Student: A lone histidine sits among arginines and greasy side chains at this site on the anti-anti-sigma regulatory factor from Micromonospora. The target sequence is: MSRMTCEVREGSPVTVVRLHGGLDLSSMRSVHRALDRCLVAQPDALVVDLGDVTVRDRLALSVFAAAARRAAGWPAVPFVLCAPPPEAASWLAESTAGRAVPVRRDVAEAARTAGAPPRPAYGPGWSP

The starting design, a 64-residue minibinder, is: SRREVRDAVERIIEFILDFYLILERAAEEEEEEEEESSSESEEELDAAMARLFSSLKRFYFSLA

Backbone model:
């Protein structure tokens, strides 16, 4: 029941990792390993889809902060999360992970913005 | 501050994950002897990681 599956779609322009299942301190390792493998391959960008994830332990969100730190190393890989369920989004906002990784509404938006260089934070008035 | 300590716990978890990755790579170097080391190493690392994370989790939530 707390199993986690990582579905990886390597592609152009981005690699998308879709996570399914429960994210907790026990399943966090498999996510970390999957993200590391994706980053070593040095895609143009890496997007993680959280739409089907149940976050059981908020501390497990630290896996994304770890991935972000690795992604920022040379050569940098743009790294973006998308589609977090409401509770996960709330926990991200309060965590080092949410401060380290951009979060977008869905895969399409994340993919469109992930291929661009990181931008300074800006207000809602910048986007429609 | 309480926020700073909670942030530090989150960062410790990040470091443990990265260290665990190093240990996994060491186990993969033993893949020429795949049958035994890969299976046992994963269970040992999982158990050690679970113990350590459980301790950090208890500490983290005691700060509330």
């Amino acid at each position: 029941m707390s199993r986690m599956t990582c579905e990886v779609r390597e592609g152009s322009p981005v690699t998308v990792v879709r996570l399914h299942g429960g994210l907790d301190l026990s399943s966090m390792r498999s996510v970390h390993r999957a993200l590391d493998r994706c980053l070593v391959a040095q895609p143009d960008a890496l997007v993680v889809d959280l739409g089907d994830v149940t976050v059981r332990d908020r501390l497990a969100l630290s896996v994304f902060a770890a991935a972000a730190r690795r992604a920022a190393g040379w050569p940098a890989v743009p790294f973006v999360l998308c589609a977090p369920p409401p509770e996960a989004a709330s926990w991200l906002a309060e965590s080092t992970a949410g401060r380290a990784v951009p979060v977008r509404r869905d895969v399409a938006e994340a993919a469109r913005t992930a291929g661009a260089p990181p931008r300074p934070a800006y207000g809602p008035g910048w986007s429609p | 501050s309480r926020r700073e300590v909670r942030d530090a716990v989150e960062r410790i978890i990040e470091f443990i994950l990265d260290f665990y990755l190093i240990l996994e790579r060491a186990a993969e170097e033993e893949e020429e002897e795949e049958e035994e080391s890969s299976s046992e190493s994963e269970e040992e690392l999982d158990a050690a990681m679970a113990r350590l994370f459980s301790s950090l989790k208890r500490f983290y939530f005691s700060l509330a």

How do they meet?

Tutor: All structures and binding effects here are computed estimates, untested by experiment. The binder's first helix lays Ile13, Leu17 and Leu21 across the target's Met28, Leu59 and that histidine, His32, while nearby acidic side chains pair with target arginines. Its second helix adds Phe53, Lys57, Tyr60 and Phe61.

Student: What happens with I13V+Y20E?

Tutor: The pair is predicted to strengthen binding, and this variant becomes the working design. Binder Val13, though smaller than isoleucine, still touches the target's Met28, Leu59 and Ser62. Binder Tyr20 hydrogen-bonded to target Arg29, whereas Glu20 forms salt bridges with Arg29 and Arg33. A negative charge plausibly suits those arginines, but either mutation could supply the gain.

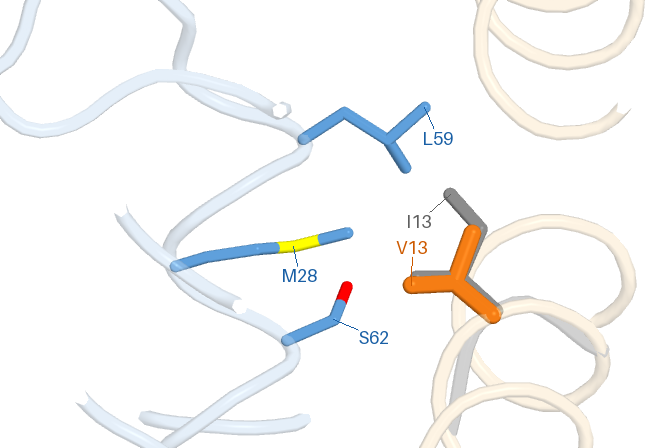
I13V beside target Met28, Leu59 and Ser62, with the old side chain gray, the new one orange and target residues blue. Each close-up shows one of several predicted models, with close polar atoms joined by dashes; some don't hold up in repeat predictions, and the text doesn't count them.

Student: And E10R+D46E on top of that?

Tutor: It is far inferior by the score, with no reliable placement on the target. Binder Glu10 was hydrogen-bonding to the backbone and side chain of target Thr96, and binder Asp46 paired with target Arg29. Arginine cannot accept hydrogen bonds as glutamate does, which may matter more than lengthening the other acid.

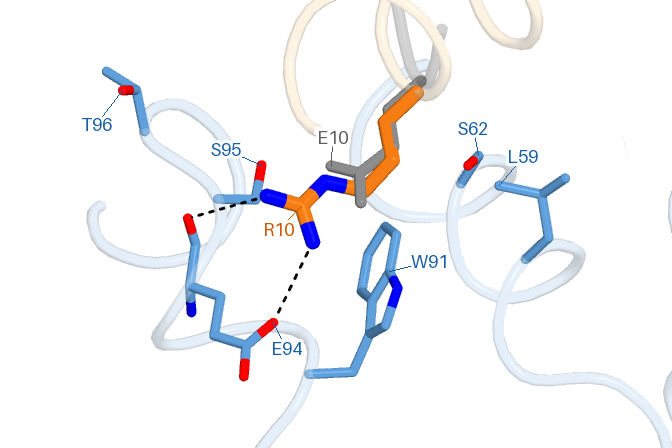
E10R with target Leu59, Ser95 and Thr96.

Student: What about D7N+D46L+Y60Q?

Tutor: These are expected to hurt badly, and the binder's position becomes uncertain. The acids that paired with target Arg99 and Arg29 are both neutralized, and the ring lying against target Arg58 and Leu59 is gone. Any of these losses could contribute.

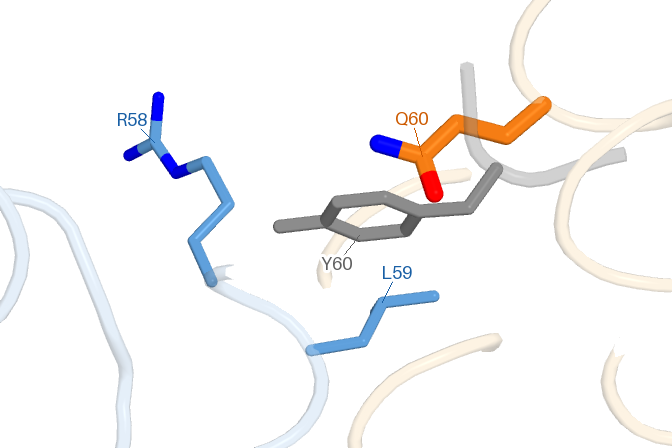
Y60Q near target Arg58 and Leu59.

Student: How does E10A+L17F+D46F fare?

Tutor: Binding is predicted to weaken greatly, again without a trustworthy arrangement. Binder Leu17 nestled among the target's Met28, Arg29, His32 and Val63, where phenylalanine may be too bulky. However, the variant also removes the polar groups of binder Glu10 and Asp46.

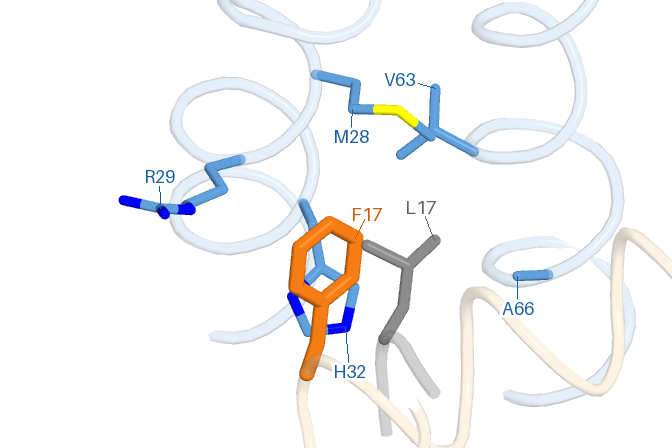
L17F among target Met28, Arg29, His32 and Val63.

Student: Suppose we take D7R+V9F+L17K.

Tutor: That is much inferior by the score, and no dependable complex emerges. In the working design's geometry, binder Arg7 would face target Arg99, and Lys17 would bring charge into a largely greasy patch. Phe9 also enlarges a valine that touched target Leu59. Repulsion, buried charge and crowding are all possible causes.

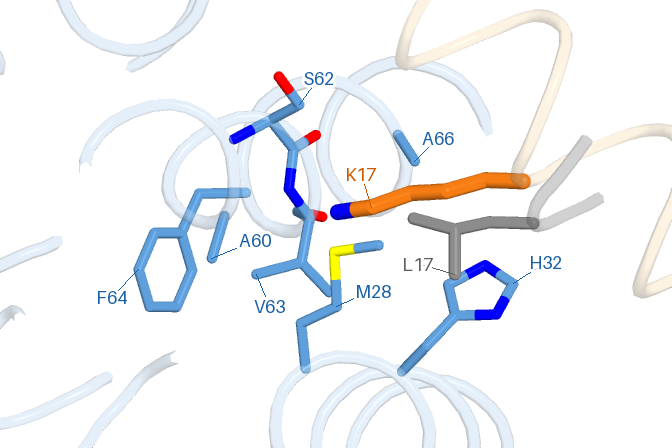
L17K laid onto the earlier design's pose, near target Met28, His32 and Val63.

Student: What does E33D+S41A+K57R do?

Tutor: It is expected to help, and all three mutations carry forward. Binder positions 33 and 41 have no lasting contact with the target before or after. Binder Arg57, like the lysine, touches target Leu25 and forms a salt bridge with target Asp57. Arginine's broad charged group may suit that pairing, or alanine may steady the second helix, but the contacts don't explain the gain.

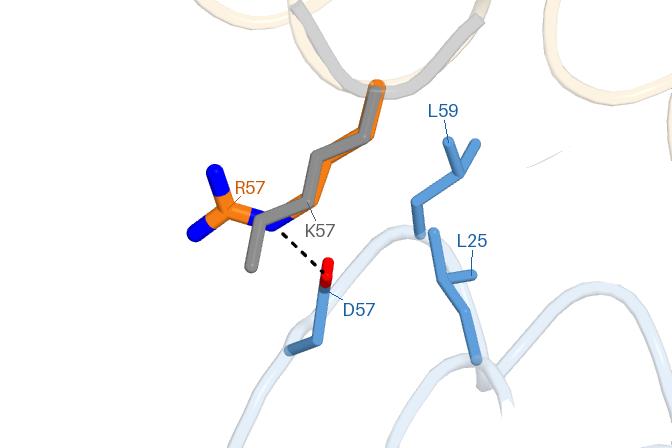
K57R beside target Leu25, Asp57 and Leu59.

Student: Then L17I+L21M+R57K?

Tutor: The prediction is much weaker binding. Binder Ile17 keeps the target's Met28, His32 and Val63 but loses Arg29. Binder Met21 retains only His32, where leucine also reached Asp36 and Arg70. The restored lysine keeps its salt bridge. Side-chain shape seems to matter along the first helix, even among greasy residues.

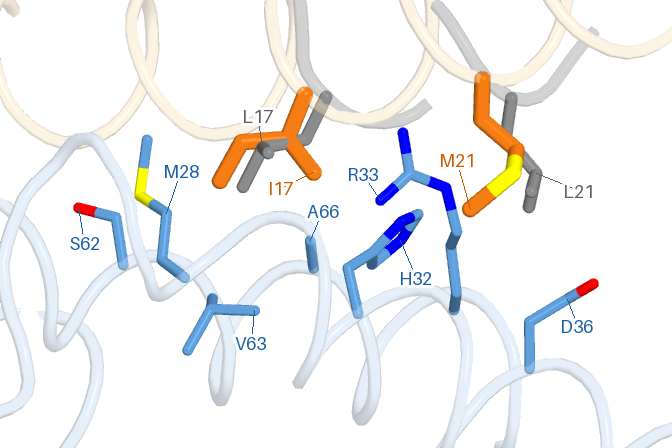
L17I and L21M near target Met28, His32, Asp36 and Val63.

Student: How about E24D+F61W?

Tutor: It is about level by the score, so the working design stays. Binder Asp24 preserves the salt bridge to target Arg33. Trp61 lies against target Arg58 as phenylalanine did, and adds a hydrogen bond to target Asp57. An added contact does not guarantee a net gain.

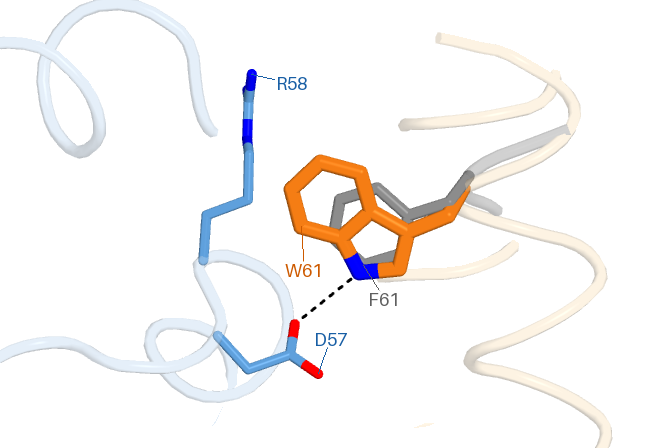
F61W beside target Asp57 and Arg58.

Student: What comes of E10A+A50Y+F53L?

Tutor: Together they are expected to hurt a great deal. Binder Ala10 gives up glutamate's hydrogen bonds to target Thr96. Leu53 still meets target Met28 and Arg29 but loses Leu25, which phenylalanine reached. Tyr50 only grazes target Arg29, as alanine did, so its bulk seems to offer little in return.

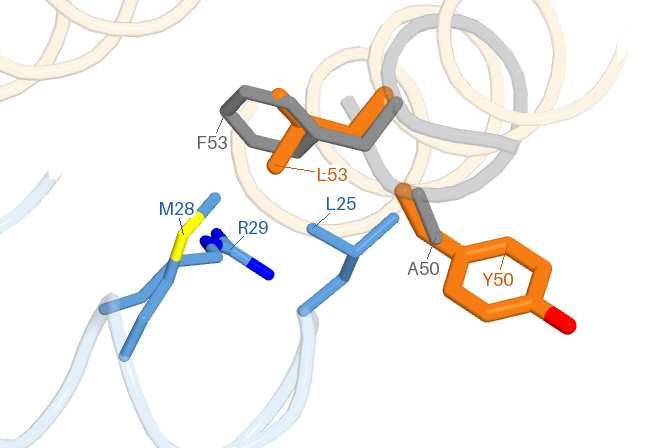
F53L and A50Y near target Leu25, Met28 and Arg29.

Student: And D7G+D18S?

Tutor: This variant is predicted to weaken binding. Binder Asp7 loses its salt bridge to target Arg99. Binder Asp18 hydrogen-bonded to target His32 and paired with Arg69, whereas serine only brushes the surface. Less charge pairing is a likely reason, and glycine may also loosen the helix.

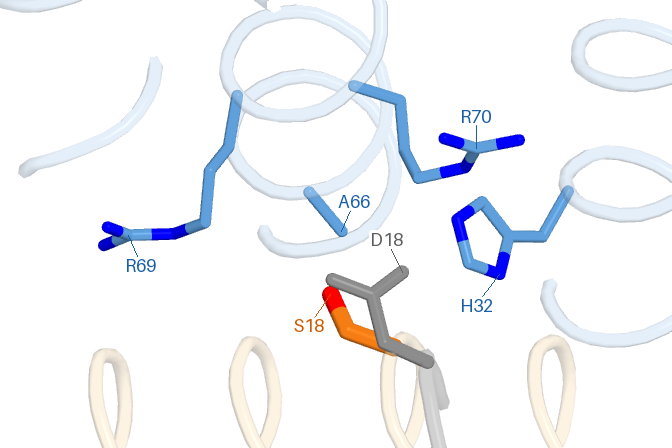
D18S with target His32, Ala66, Arg69 and Arg70.

Student: What does A64L do by itself?

Tutor: It is superior by the score and joins the working design. The binder's terminal alanine had no consistent partner, while leucine rests against target Arg58, although binder Phe61 loses that contact. Arginine's hydrocarbon stem offers a nonpolar surface, which the longer side chain probably exploits.

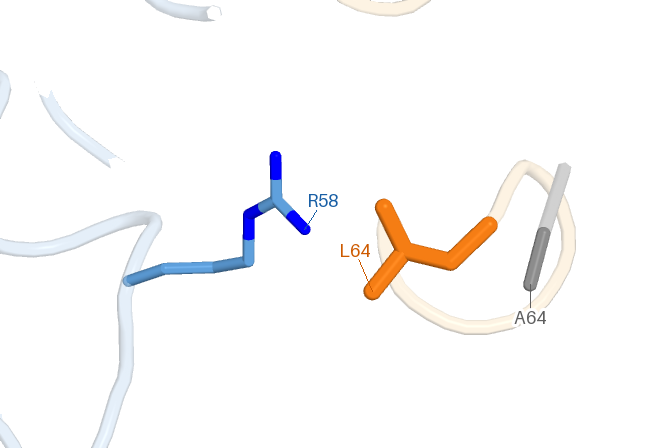
A64L next to target Arg58.

Student: Where does R3K+F15R lead?

Tutor: Predicted binding is essentially unchanged, and neither mutation is kept. Binder Lys3 gains a hydrogen bond to the backbone of target Glu94 but remains a positive charge near Arg99. Binder Arg15 touches target Arg69 as phenylalanine did, now with like charge, and binder Glu14 loses its salt bridge there. Gains and losses may cancel.

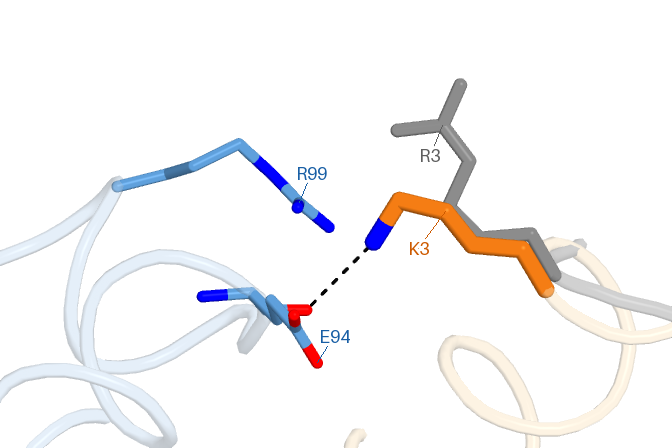
R3K near target Glu94 and Arg99.

Student: Consider E14Y+D46N+L64F.

Tutor: That combination is expected to hurt. Binder Tyr14 lies against the target's Ala65, Ala66 and Arg69, but lacks glutamate's salt bridge to Arg69 and hydrogen bond to Thr96. Asn46 trades a salt bridge with target Arg29 for a hydrogen bond. Phe64 still touches target Arg58, so the lost charges look the likelier cause.

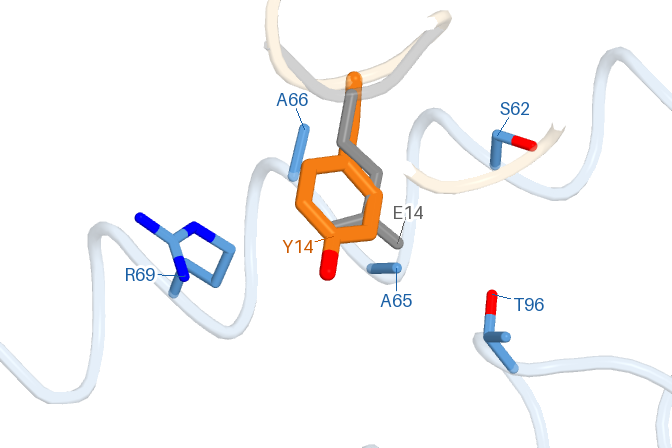
E14Y among target Ala65, Ala66, Arg69 and Thr96.

Student: What about L52I alone?

Tutor: By the score it makes no real difference, and it is left out. Neither side chain stays in contact with the target, and the binder appears to tolerate either shape there.

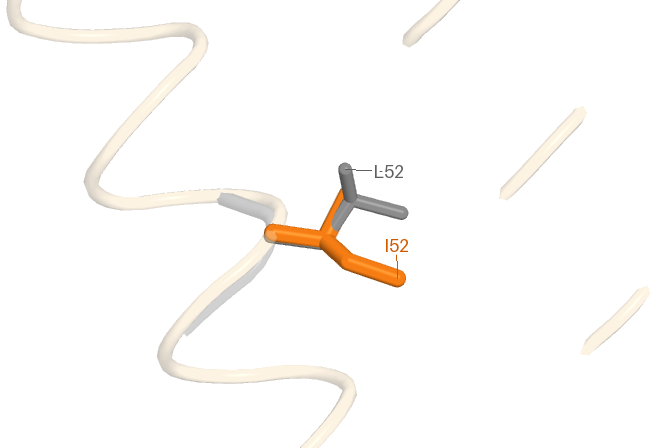
L52I, with no target residue close enough to be drawn.

Student: How does E14D+D18W turn out?

Tutor: Weaker binding is predicted. Binder Asp14 still pairs with target Arg69, but the shorter acid no longer reaches Thr96 or Ala65. Trp18 merely skims the target, giving up aspartate's hydrogen bond to His32 and salt bridges to Arg69 and Arg70. Reach may therefore matter alongside charge.

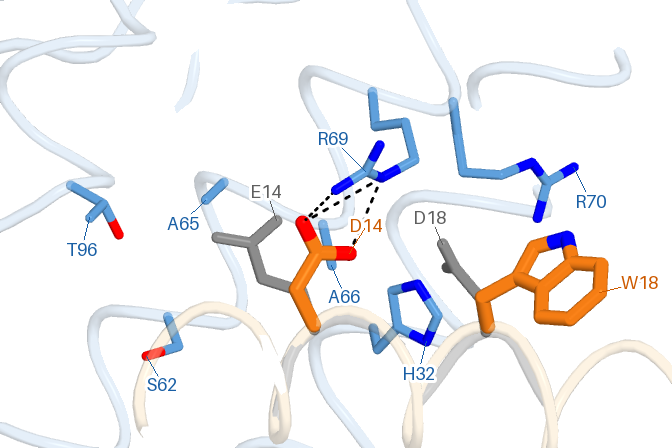
E14D and D18W near target His32, Arg69, Arg70 and Thr96.

Student: And the amides, D7N+E14Q?

Tutor: They are inferior by the score. Binder Asn7 hydrogen-bonds to target Thr96 and Gln14 to target Arg69, but the salt bridges to Arg99 and Arg69 disappear, as does position 14's bond to Thr96. Since the shapes hardly change, this suggests that charge matters at one or both positions.

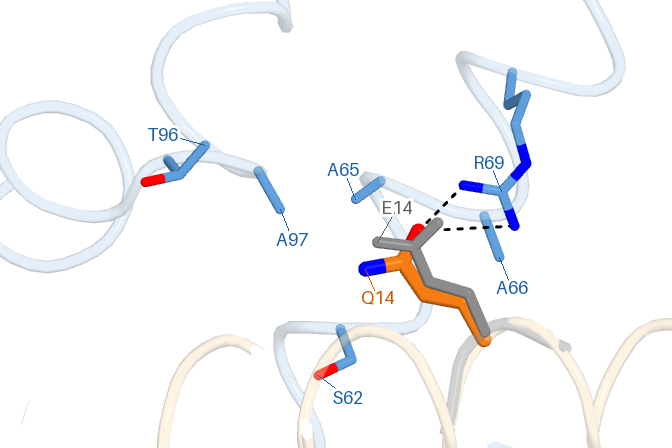
E14Q with target Ser62, Ala65, Ala66, Arg69 and Thr96.

Student: What follows from V13I+E14Y+L21I?

Tutor: It is predicted to weaken binding sharply. Binder Ile13 and Ile21 keep their predecessors' partners, while Tyr14 again forfeits the polar links to target Arg69 and Thr96. Binder Asp18 also loses its hydrogen bond to target His32, and Val9 its contact with Leu59. The isoleucines might shift the helix's fit, though no mutation is isolated.

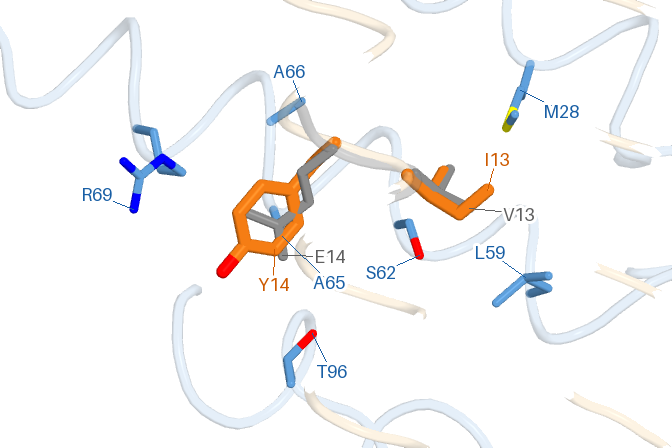
E14Y and V13I near target Met28, Leu59, Ser62 and Arg69.

Student: And V13G+E20D+R57Q?

Tutor: These are expected to hurt severely, leaving no credible docked position. Glycine removes the side chain that met the target's Met28, Leu59 and Ser62. Asp20 shortens the acid serving target Arg29 and Arg33, and Gln57 cannot form a salt bridge with target Asp57. The blame cannot be divided among them.

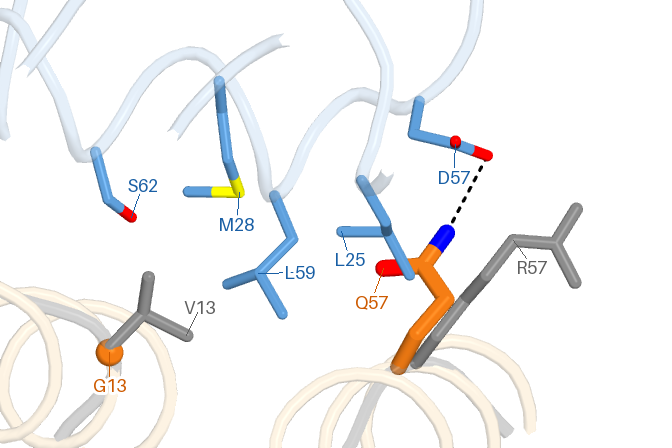
R57Q and V13G near target Leu25, Met28, Asp57, Leu59 and Ser62.

Student: Which design is best overall?

Tutor: The one carrying I13V+Y20E+E33D+S41A+K57R+A64L. It is far superior to the start by the score, and its interface is modeled with confidence. Its sequence is: SRREVRDAVERIVEFILDFELILERAAEEEEEDEEESSSEAEEELDAAMARLFSSLRRFYFSLL

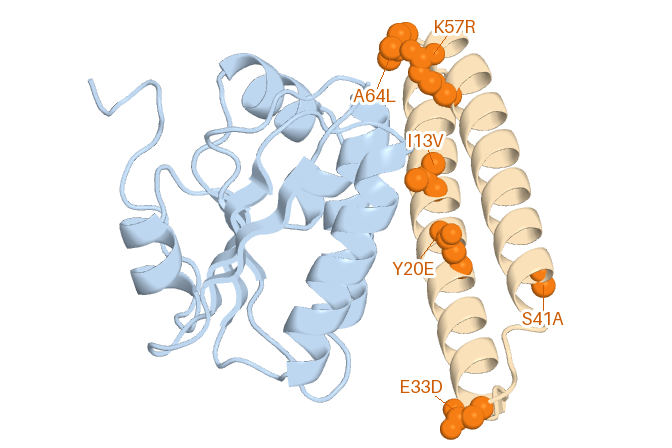
The whole final complex, with the target pale blue, the binder pale orange and side chains that differ from the start as orange spheres.

Student: So what does this target want from a binder?

Tutor: The predictions favor a closely fitted nonpolar center bordered by acids. On the binder, Val13, Leu17, Leu21 and Phe53 cover the patch around the target's Leu25, Met28, His32 and Leu59. Binder Tyr60 and Leu64 lie along target Arg58, and that leucine is the only gain traced to a single mutation.

Around this center, the favored pattern pairs binder Asp7 with target Arg99, Glu14 and Asp18 with Arg69, Asp18 also with Arg70, and Glu20, Glu24 and Asp46 with Arg29 or Arg33. Binder Glu10 and Glu14 also hydrogen-bond to target Thr96. The target's Asp57 calls for the opposite charge, supplied by binder Arg57.

The predictions argue against neutralizing or reversing those acids, shortening Glu14, reshaping or charging Leu17, and stripping the side chain from position 13. Most of these warnings come from combined mutations, so the overall pattern is firmer than the verdict on any single residue.